# Mutations in a minibinder against a UspA domain-containing protein

The target was a UspA domain-containing protein from Halomonadaceae.

Target sequence: MFKSLLVPIDGSEDSHIALNVACQLAAPVQGKLYLLNVRDPYPQLHDAELLSVEAAIKAASVETANREGRAILDAALDTLPSFPGYNGEFDLLVKQGSPARVIVSEAERLGVDAIVMGSRGVGQFKGLMIGSVSHKVTHVAKCRVICVHETPHQHATRATHEFVDVD

Starting binder sequence: GYKPLSKKEKKSFRKYFNKNKKILDEDPDSKEAYPMIQIIALAILLFLFGVPPSNDKAFNIALSIRKEALKFKSFEEFLKEIEKLGRKL

Modelled complex:
Amino acid sequence: MFKSLLVPIDGSEDSHIALNVACQLAAPVQGKLYLLNVRDPYPQLHDAELLSVEAAIKAASVETANREGRAILDAALDTLPSFPGYNGEFDLLVKQGSPARVIVSEAERLGVDAIVMGSRGVGQFKGLMIGSVSHKVTHVAKCRVICVHETPHQHATRATHEFVDVD
Amino acid sequence: GYKPLSKKEKKSFRKYFNKNKKILDEDPDSKEAYPMIQIIALAILLFLFGVPPSNDKAFNIALSIRKEALKFKSFEEFLKEIEKLGRKL
């Protein structure tokens, strides 16, 4: 049973479908969903003088990244249709770092039952079966990983109203 | 309250601005330089007015500066606009 799920969301169609799938998986037990956006890390400064220009640039960069990440997660939530039977909580997480590493690290820290993620990310070619991030996560993660992607054949046949295949 | 940038602070912020403005002049579609212009503006607002980056008004000012990034010909024009908008904080 899925009492807690981690859902990496990067704004791609596959990540939004993954969120919908995660809601369906969590519904039987009203499991908790952790929605995670991973931001590129703040560029390293040469010397860090506290209360300096470099420190202010770093602080402004962190705030900017957090707001952009939150906006991506909010947009993903806006794509959800009405979902009868799921009233669970969404915890929104914005972290900085390498996506695969952060996803695996957060899954372990939170003790989630599974990671539910898109097979491809933003900008990935639609003919690609699996992107580099999901490939790395499935190799390294200690918990279940459920990869989701939009099926072009079923998408066209169902007029975009159906849940797409997982794994 | 308002506190003008020191010469050392201006020199440092100018280096960040000039680096990113050069990128924008060569590639106006840069996905890296626009966020940096916003970040620099937000950091300058902290120095000029003591307003933390989490302040919504300061953040919105920095966002508006980013949207107009191509129009600034120099760091001095950039700073002047930030000072002008920031006095509304």

All structures and binding outcomes here were predicted by computer, and none came from an experiment.

## F13I and P53E

The first variant combined binder mutations F13I and P53E, and it ranked far lower than the starting design. F13, in the binder's first helix, had rested against target V53 and I57, while loop residue P53 had met target A59, A60 and E63. The variant could not be placed reliably on the target. Isoleucine may have covered the hydrophobic patch less well, and glutamate may have been repelled by target E63.

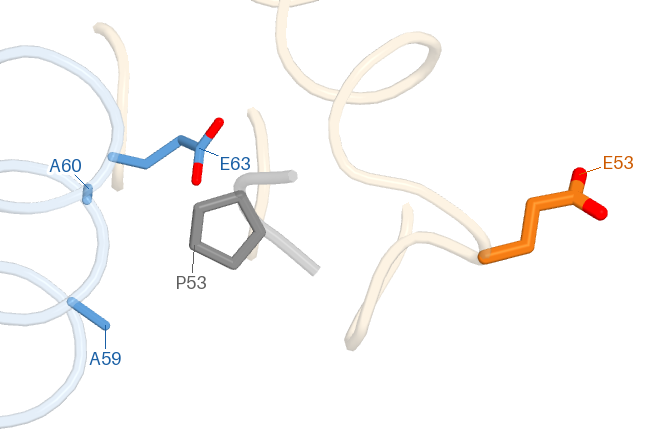
P53E is overlaid on the parent's pose near target A59, A60 and E63, with the old side chain gray, the new one orange and target residues blue. These views use one predicted model apiece and draw its polar contacts as dashes; the discussion ignores those that don't recur across predictions.

## E9P and F13E

With E9P and F13E, the modelled interface deteriorated sharply. Both original residues had touched target V53, and F13 also reached I57. No dependable binding arrangement emerged. Proline could have distorted the first helix, and a carboxylate would be costly to bury against valine and isoleucine.

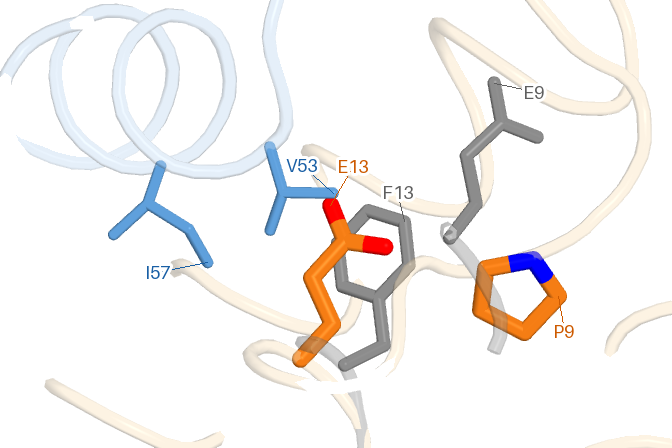
F13E and E9P are laid onto the parent's pose beside target V53 and I57.

## A43G and D56V

The pair A43G and D56V was expected to hurt binding. In the parent, A43 of the second helix sat against target A56 and I57, and D56 of the third formed a salt bridge with target R67. The new contacts were uncertain, but glycine removed a packing methyl group and tends to loosen helices, while valine could not pair with arginine's charge.

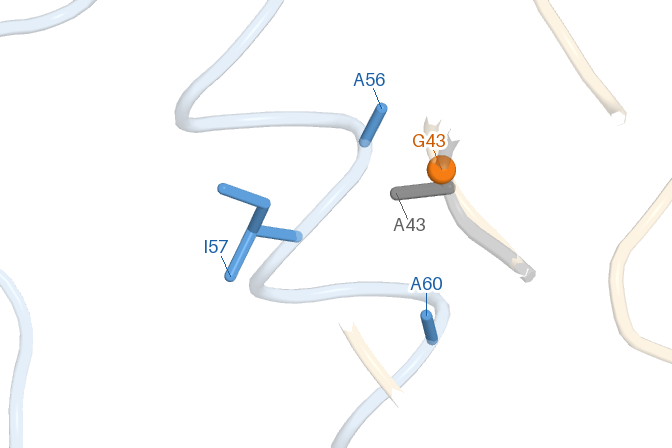
A43G is shown with target A56, I57 and A60.

## F13K, L46V and D56G

A variant carrying F13K, L46V and D56G ranked far lower, and its position on the target was unresolved. Lysine put a charge where F13 had covered target V53 and I57, valine shortened the side chain that had reached target A56, and glycine removed the partner of target R67. Any of these could have contributed.

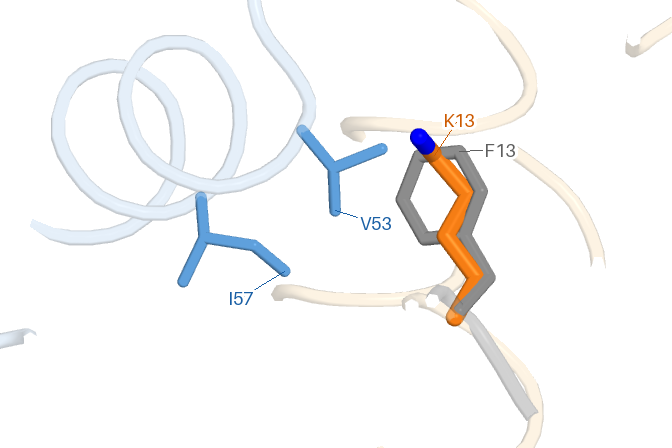
F13K is superimposed on the parent's pose next to target V53 and I57.

## Y16N and P53M

The modelled interface deteriorated with Y16N and P53M. Binder Y16 had lain against target L45 and I57, and P53 against target A59, A60 and E63. The variant had no trustworthy placement, but small, polar asparagine was probably a poor substitute for the ring, and losing proline may have made the loop more flexible. The starting design remained the parent.

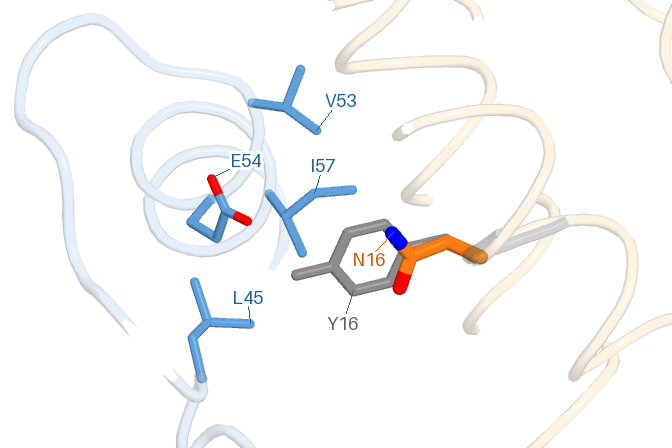
Y16N is overlaid on the parent's pose with target L45, V53, E54 and I57.

## F13W and P35K

Together, F13W and P35K were expected to help, and this variant became the parent. Tryptophan kept the contacts with target V53 and I57 and extended to A56. Binder P35 had made no consistent contact, whereas K35 leaned on target T64 and formed a salt bridge with E68, although it also approached the positively charged target R39.

Elsewhere, binder I39, L46 and P53 lost touch with target I57, A56 and A60, respectively. The new charge pair, the larger ring or the removal of a helical proline may have outweighed those losses.

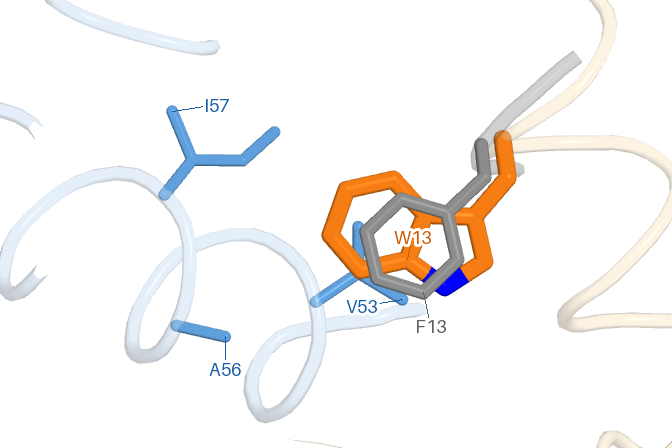
F13W appears beside target V53, A56 and I57.

## E9L, Y16I and A43D

Adding E9L, Y16I and A43D gave a variant that ranked far below its parent and could not be positioned with confidence. Binder E9 had only grazed target L50 and V53, while Y16 had covered target V53 and I57. Aspartate looked especially ill suited to position 43, where alanine had fitted against the nonpolar target A56 and I57, but its effect was not isolated.

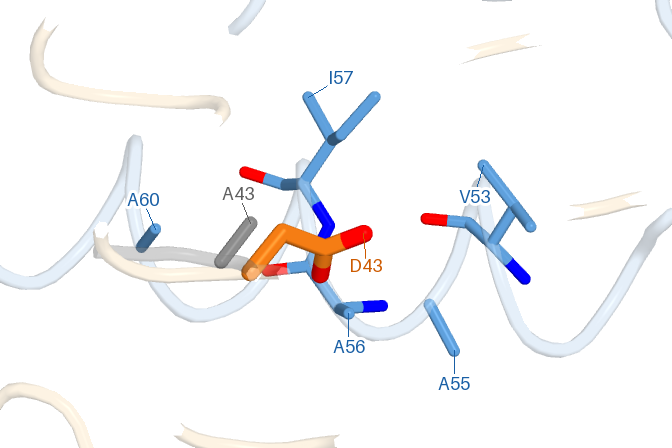
A43D is laid onto the parent's pose among target V53, A55, A56, I57 and A60.

## W13F and F47L

The modelled interface improved with W13F and F47L, and both were carried forward. The restored F13 touched target V53 and I57 but gave up tryptophan's contact with A56. Binder F47 had rested on target S52, whereas L47 met V53 and A56, plausibly a better match for an aliphatic side chain.

Binder E9 also gained a hydrogen bond to target S52 and firmer contact with V53, and binder K15 formed a salt bridge with target D47. The new parent differed from the start only by P35K and F47L, so its predicted advantage did not require tryptophan.

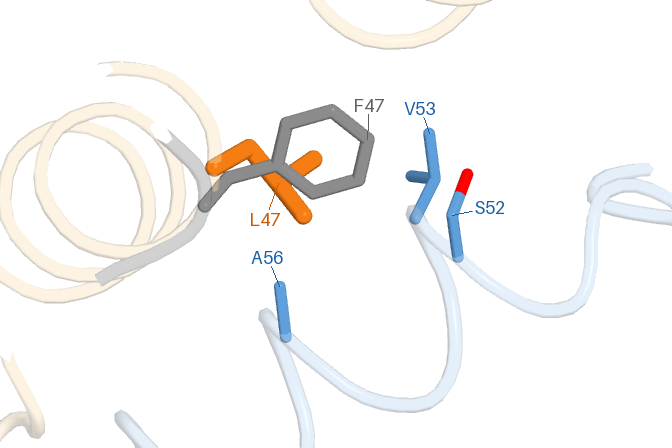
F47L is shown against target S52, V53 and A56.

## L46M and F59Y

L46M with F59Y left the ranking essentially unchanged, so the parent was kept. Methionine touched target A56 as leucine had, and tyrosine stayed against target T64 and R67 but lost E63. Binder K15 gained a salt bridge with target E49 and binder I39 regained target I57, while binder E9 and K35 lost their links to target S52 and T64, respectively. These conservative mutations seemed to exchange contacts of similar worth.

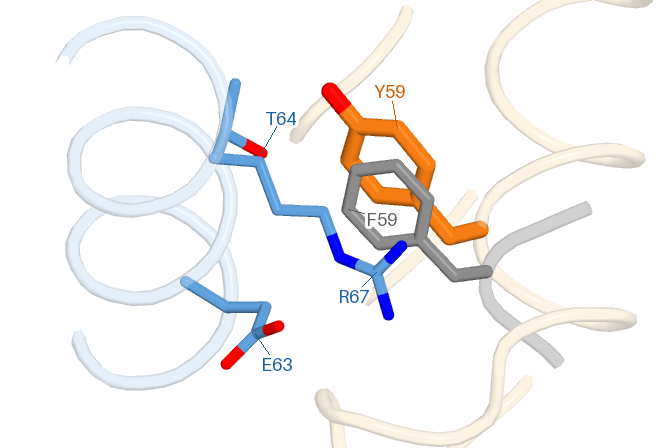
F59Y appears with target E63, T64 and R67.

## A43M and L47S

A43M and L47S were expected to hurt binding severely. Binder A43 and L47 had between them covered target V53, A56 and I57, and no reliable complex was predicted once they were replaced. Methionine was probably too long for alanine's space, while serine offered little to a hydrophobic surface.

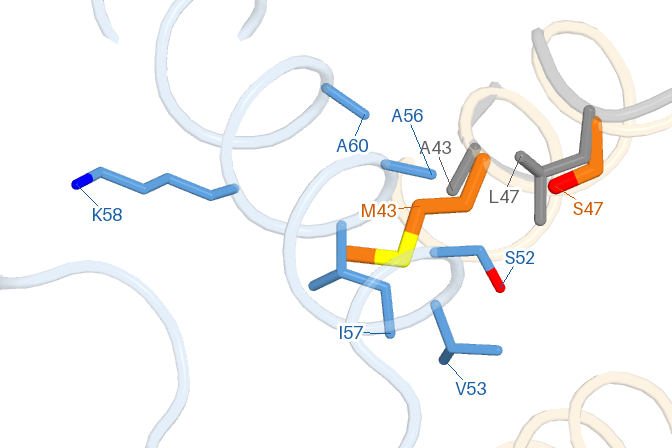
A43M and L47S are overlaid on the parent's pose near target S52, V53, A56 and I57.

## L42V and A43W

The variant with L42V and A43W ranked far lower, and its contacts could not be established. In the parent, L42 reached target A60 and A43 lay against target A56 and I57. Tryptophan's bulk likely held the helices apart, and the shorter, branched valine may have fallen short of target A60.

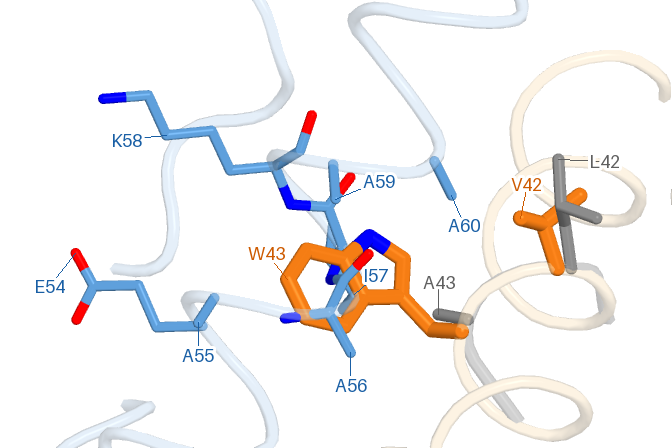
A43W and L42V are superimposed on the parent's pose along target residues E54 to A60.

## F13N, K15I and A43M

The modelled interface deteriorated greatly under F13N, K15I and A43M, with no clear binding geometry. Asparagine replaced the ring that had covered target V53 and I57, and isoleucine could not keep K15's salt bridge with target D47. Methionine again risked crowding target A56 and I57.

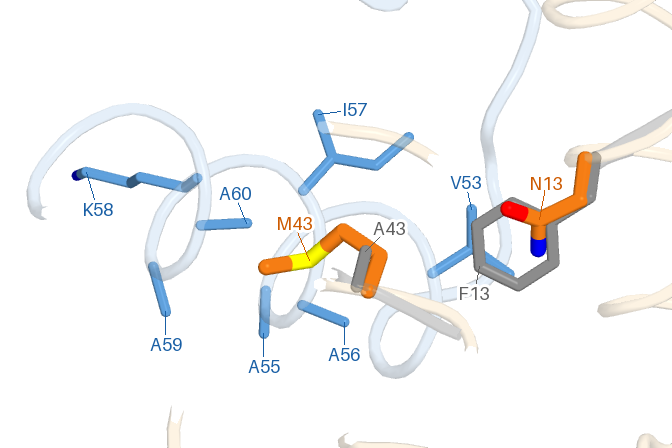
A43M and F13N are laid onto the parent's pose near target V53, A56, I57 and A60.

## M36I, L46K and F59R

Combining M36I, L46K and F59R was expected to hurt substantially. Binder M36 had contacted target P43, L46 had met target A56, and F59 had lain across target E63, T64 and R67. Where the variant would sit was unclear. Lysine may have brought charge into a nonpolar contact, and arginine may have been repelled by target R67.

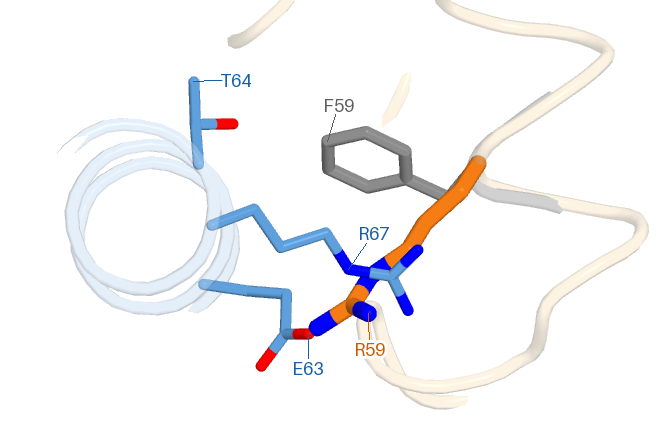
F59R is overlaid on the parent's pose beside target E63, T64 and R67.

## E9F and F59S

With E9F and F59S, the design ranked far lower. F9 touched target L50, S52 and V53 but lacked glutamate's hydrogen bond to S52. S59 stayed against target R67 and hydrogen-bonded to it, but no longer reached E63 or T64.

Binder S12 gained contact with target L50, while binder K15 lost its salt bridge to target D47 and binder M36 left target P43. The new contacts apparently could not compensate for these losses, which included the broad coverage of the ring at position 59.

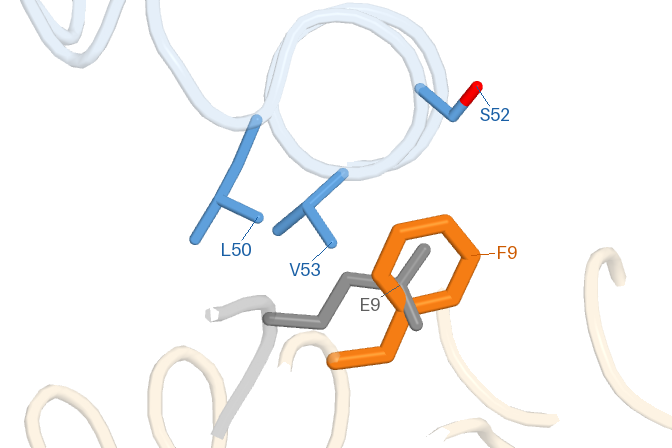
E9F is shown with target L50, S52 and V53.

## I39F, L46M and S54N

I39F, L46M and S54N improved the modelled interface, and all were retained. F39 kept isoleucine's contacts with target A60, S61 and T64 and also reached P43 in a target loop. M46 still touched target A56, and N54 preserved the hydrogen bond to target R67, which came from the binder's backbone.

Binder Y16 gained contact with target V53. Binder K35 added a salt bridge to target D40 but left T64, and binder E9 lost its hydrogen bond to target S52. The longer reach of F39 was a plausible source of the gain, though no variant tested it alone.

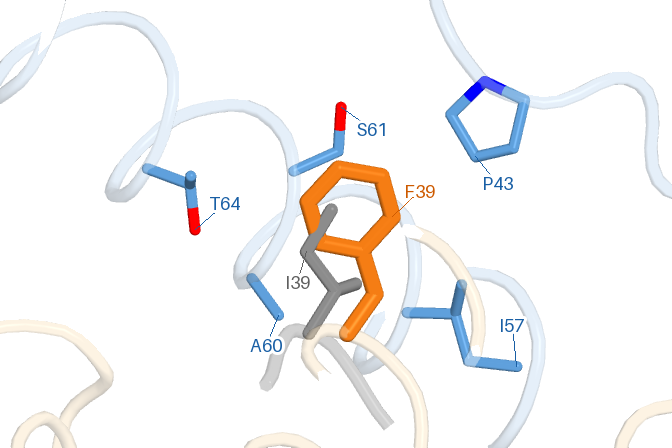
I39F appears among target P43, I57, A60, S61 and T64.

## E9L, P53A and N54F

The combination of E9L, P53A and N54F ranked far lower than the parent, and the binder shifted on the target. E9 had rested on target L50 and V53, but leucine only brushed L50. P53 had contacted target A59 and E63, whereas alanine scarcely met A60. F54 grazed target A60 and E63 without the backbone hydrogen bond to R67.

Binder S12, Y16 and K35 also lost their links to target V53, I57 and D40, respectively. A reshaped loop may have disturbed the fit along the whole interface.

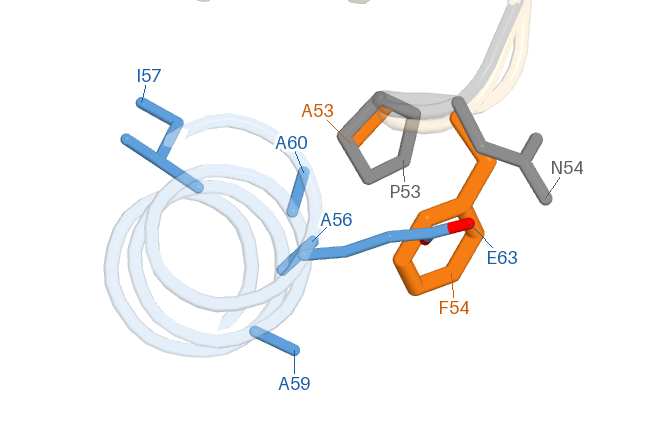
P53A and N54F are shown near target A59, A60 and E63, with the parent laid onto the variant's pose.

## The design with P35K, I39F, L46M, F47L and S54N

The best design overall carried P35K, I39F, L46M, F47L and S54N. It ranked far higher than the start, and its interface was predicted with confidence.

Final binder sequence: GYKPLSKKEKKSFRKYFNKNKKILDEDPDSKEAYKMIQFIALAILMLLFGVPPNNDKAFNIALSIRKEALKFKSFEEFLKEIEKLGRKL

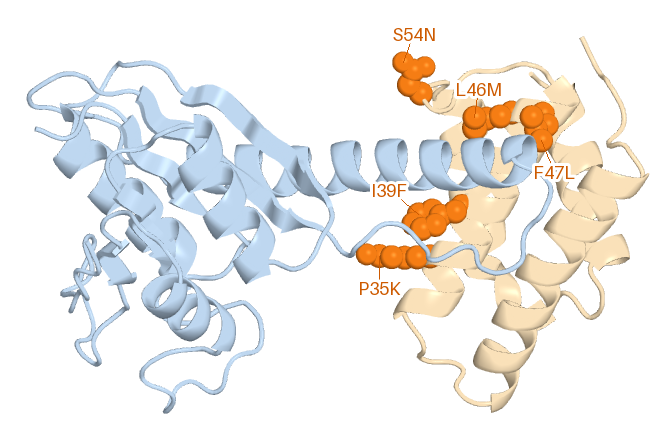
The whole final complex is shown with the target pale blue, the binder pale orange and the side chains that differ from the start as orange spheres.

## What the predictions favored

The predictions favored hydrophobic coverage of the target helix from V53 to T64, with polar partners around it. Because mutations always came in groups, the preference at each position was an inference.

Aromatic side chains suited binder positions 13 and 16 over target V53 and I57, position 39 between target P43 and the helix, and position 59 across target T64 and R67. Tryptophan at 13 and tyrosine at 59 appeared tolerable. Near target A56, I57 and A60, the favored binder had alanine at 43, leucine at 42 and 47, and leucine or methionine at 46.

At the edges, the best design paired binder K35 with target D40 and E68, binder Q38 with target T64, and binder D56 with target R67. It also kept binder E9 and P53, and either serine or asparagine at 54 supported the backbone hydrogen bond to target R67.

The predictions disfavored variants that replaced binder A43 with anything smaller, bulkier or charged, removed the rings at 13, 16 or 59, put lysine at 46 or serine at 47, or gave up E9, P53 or D56.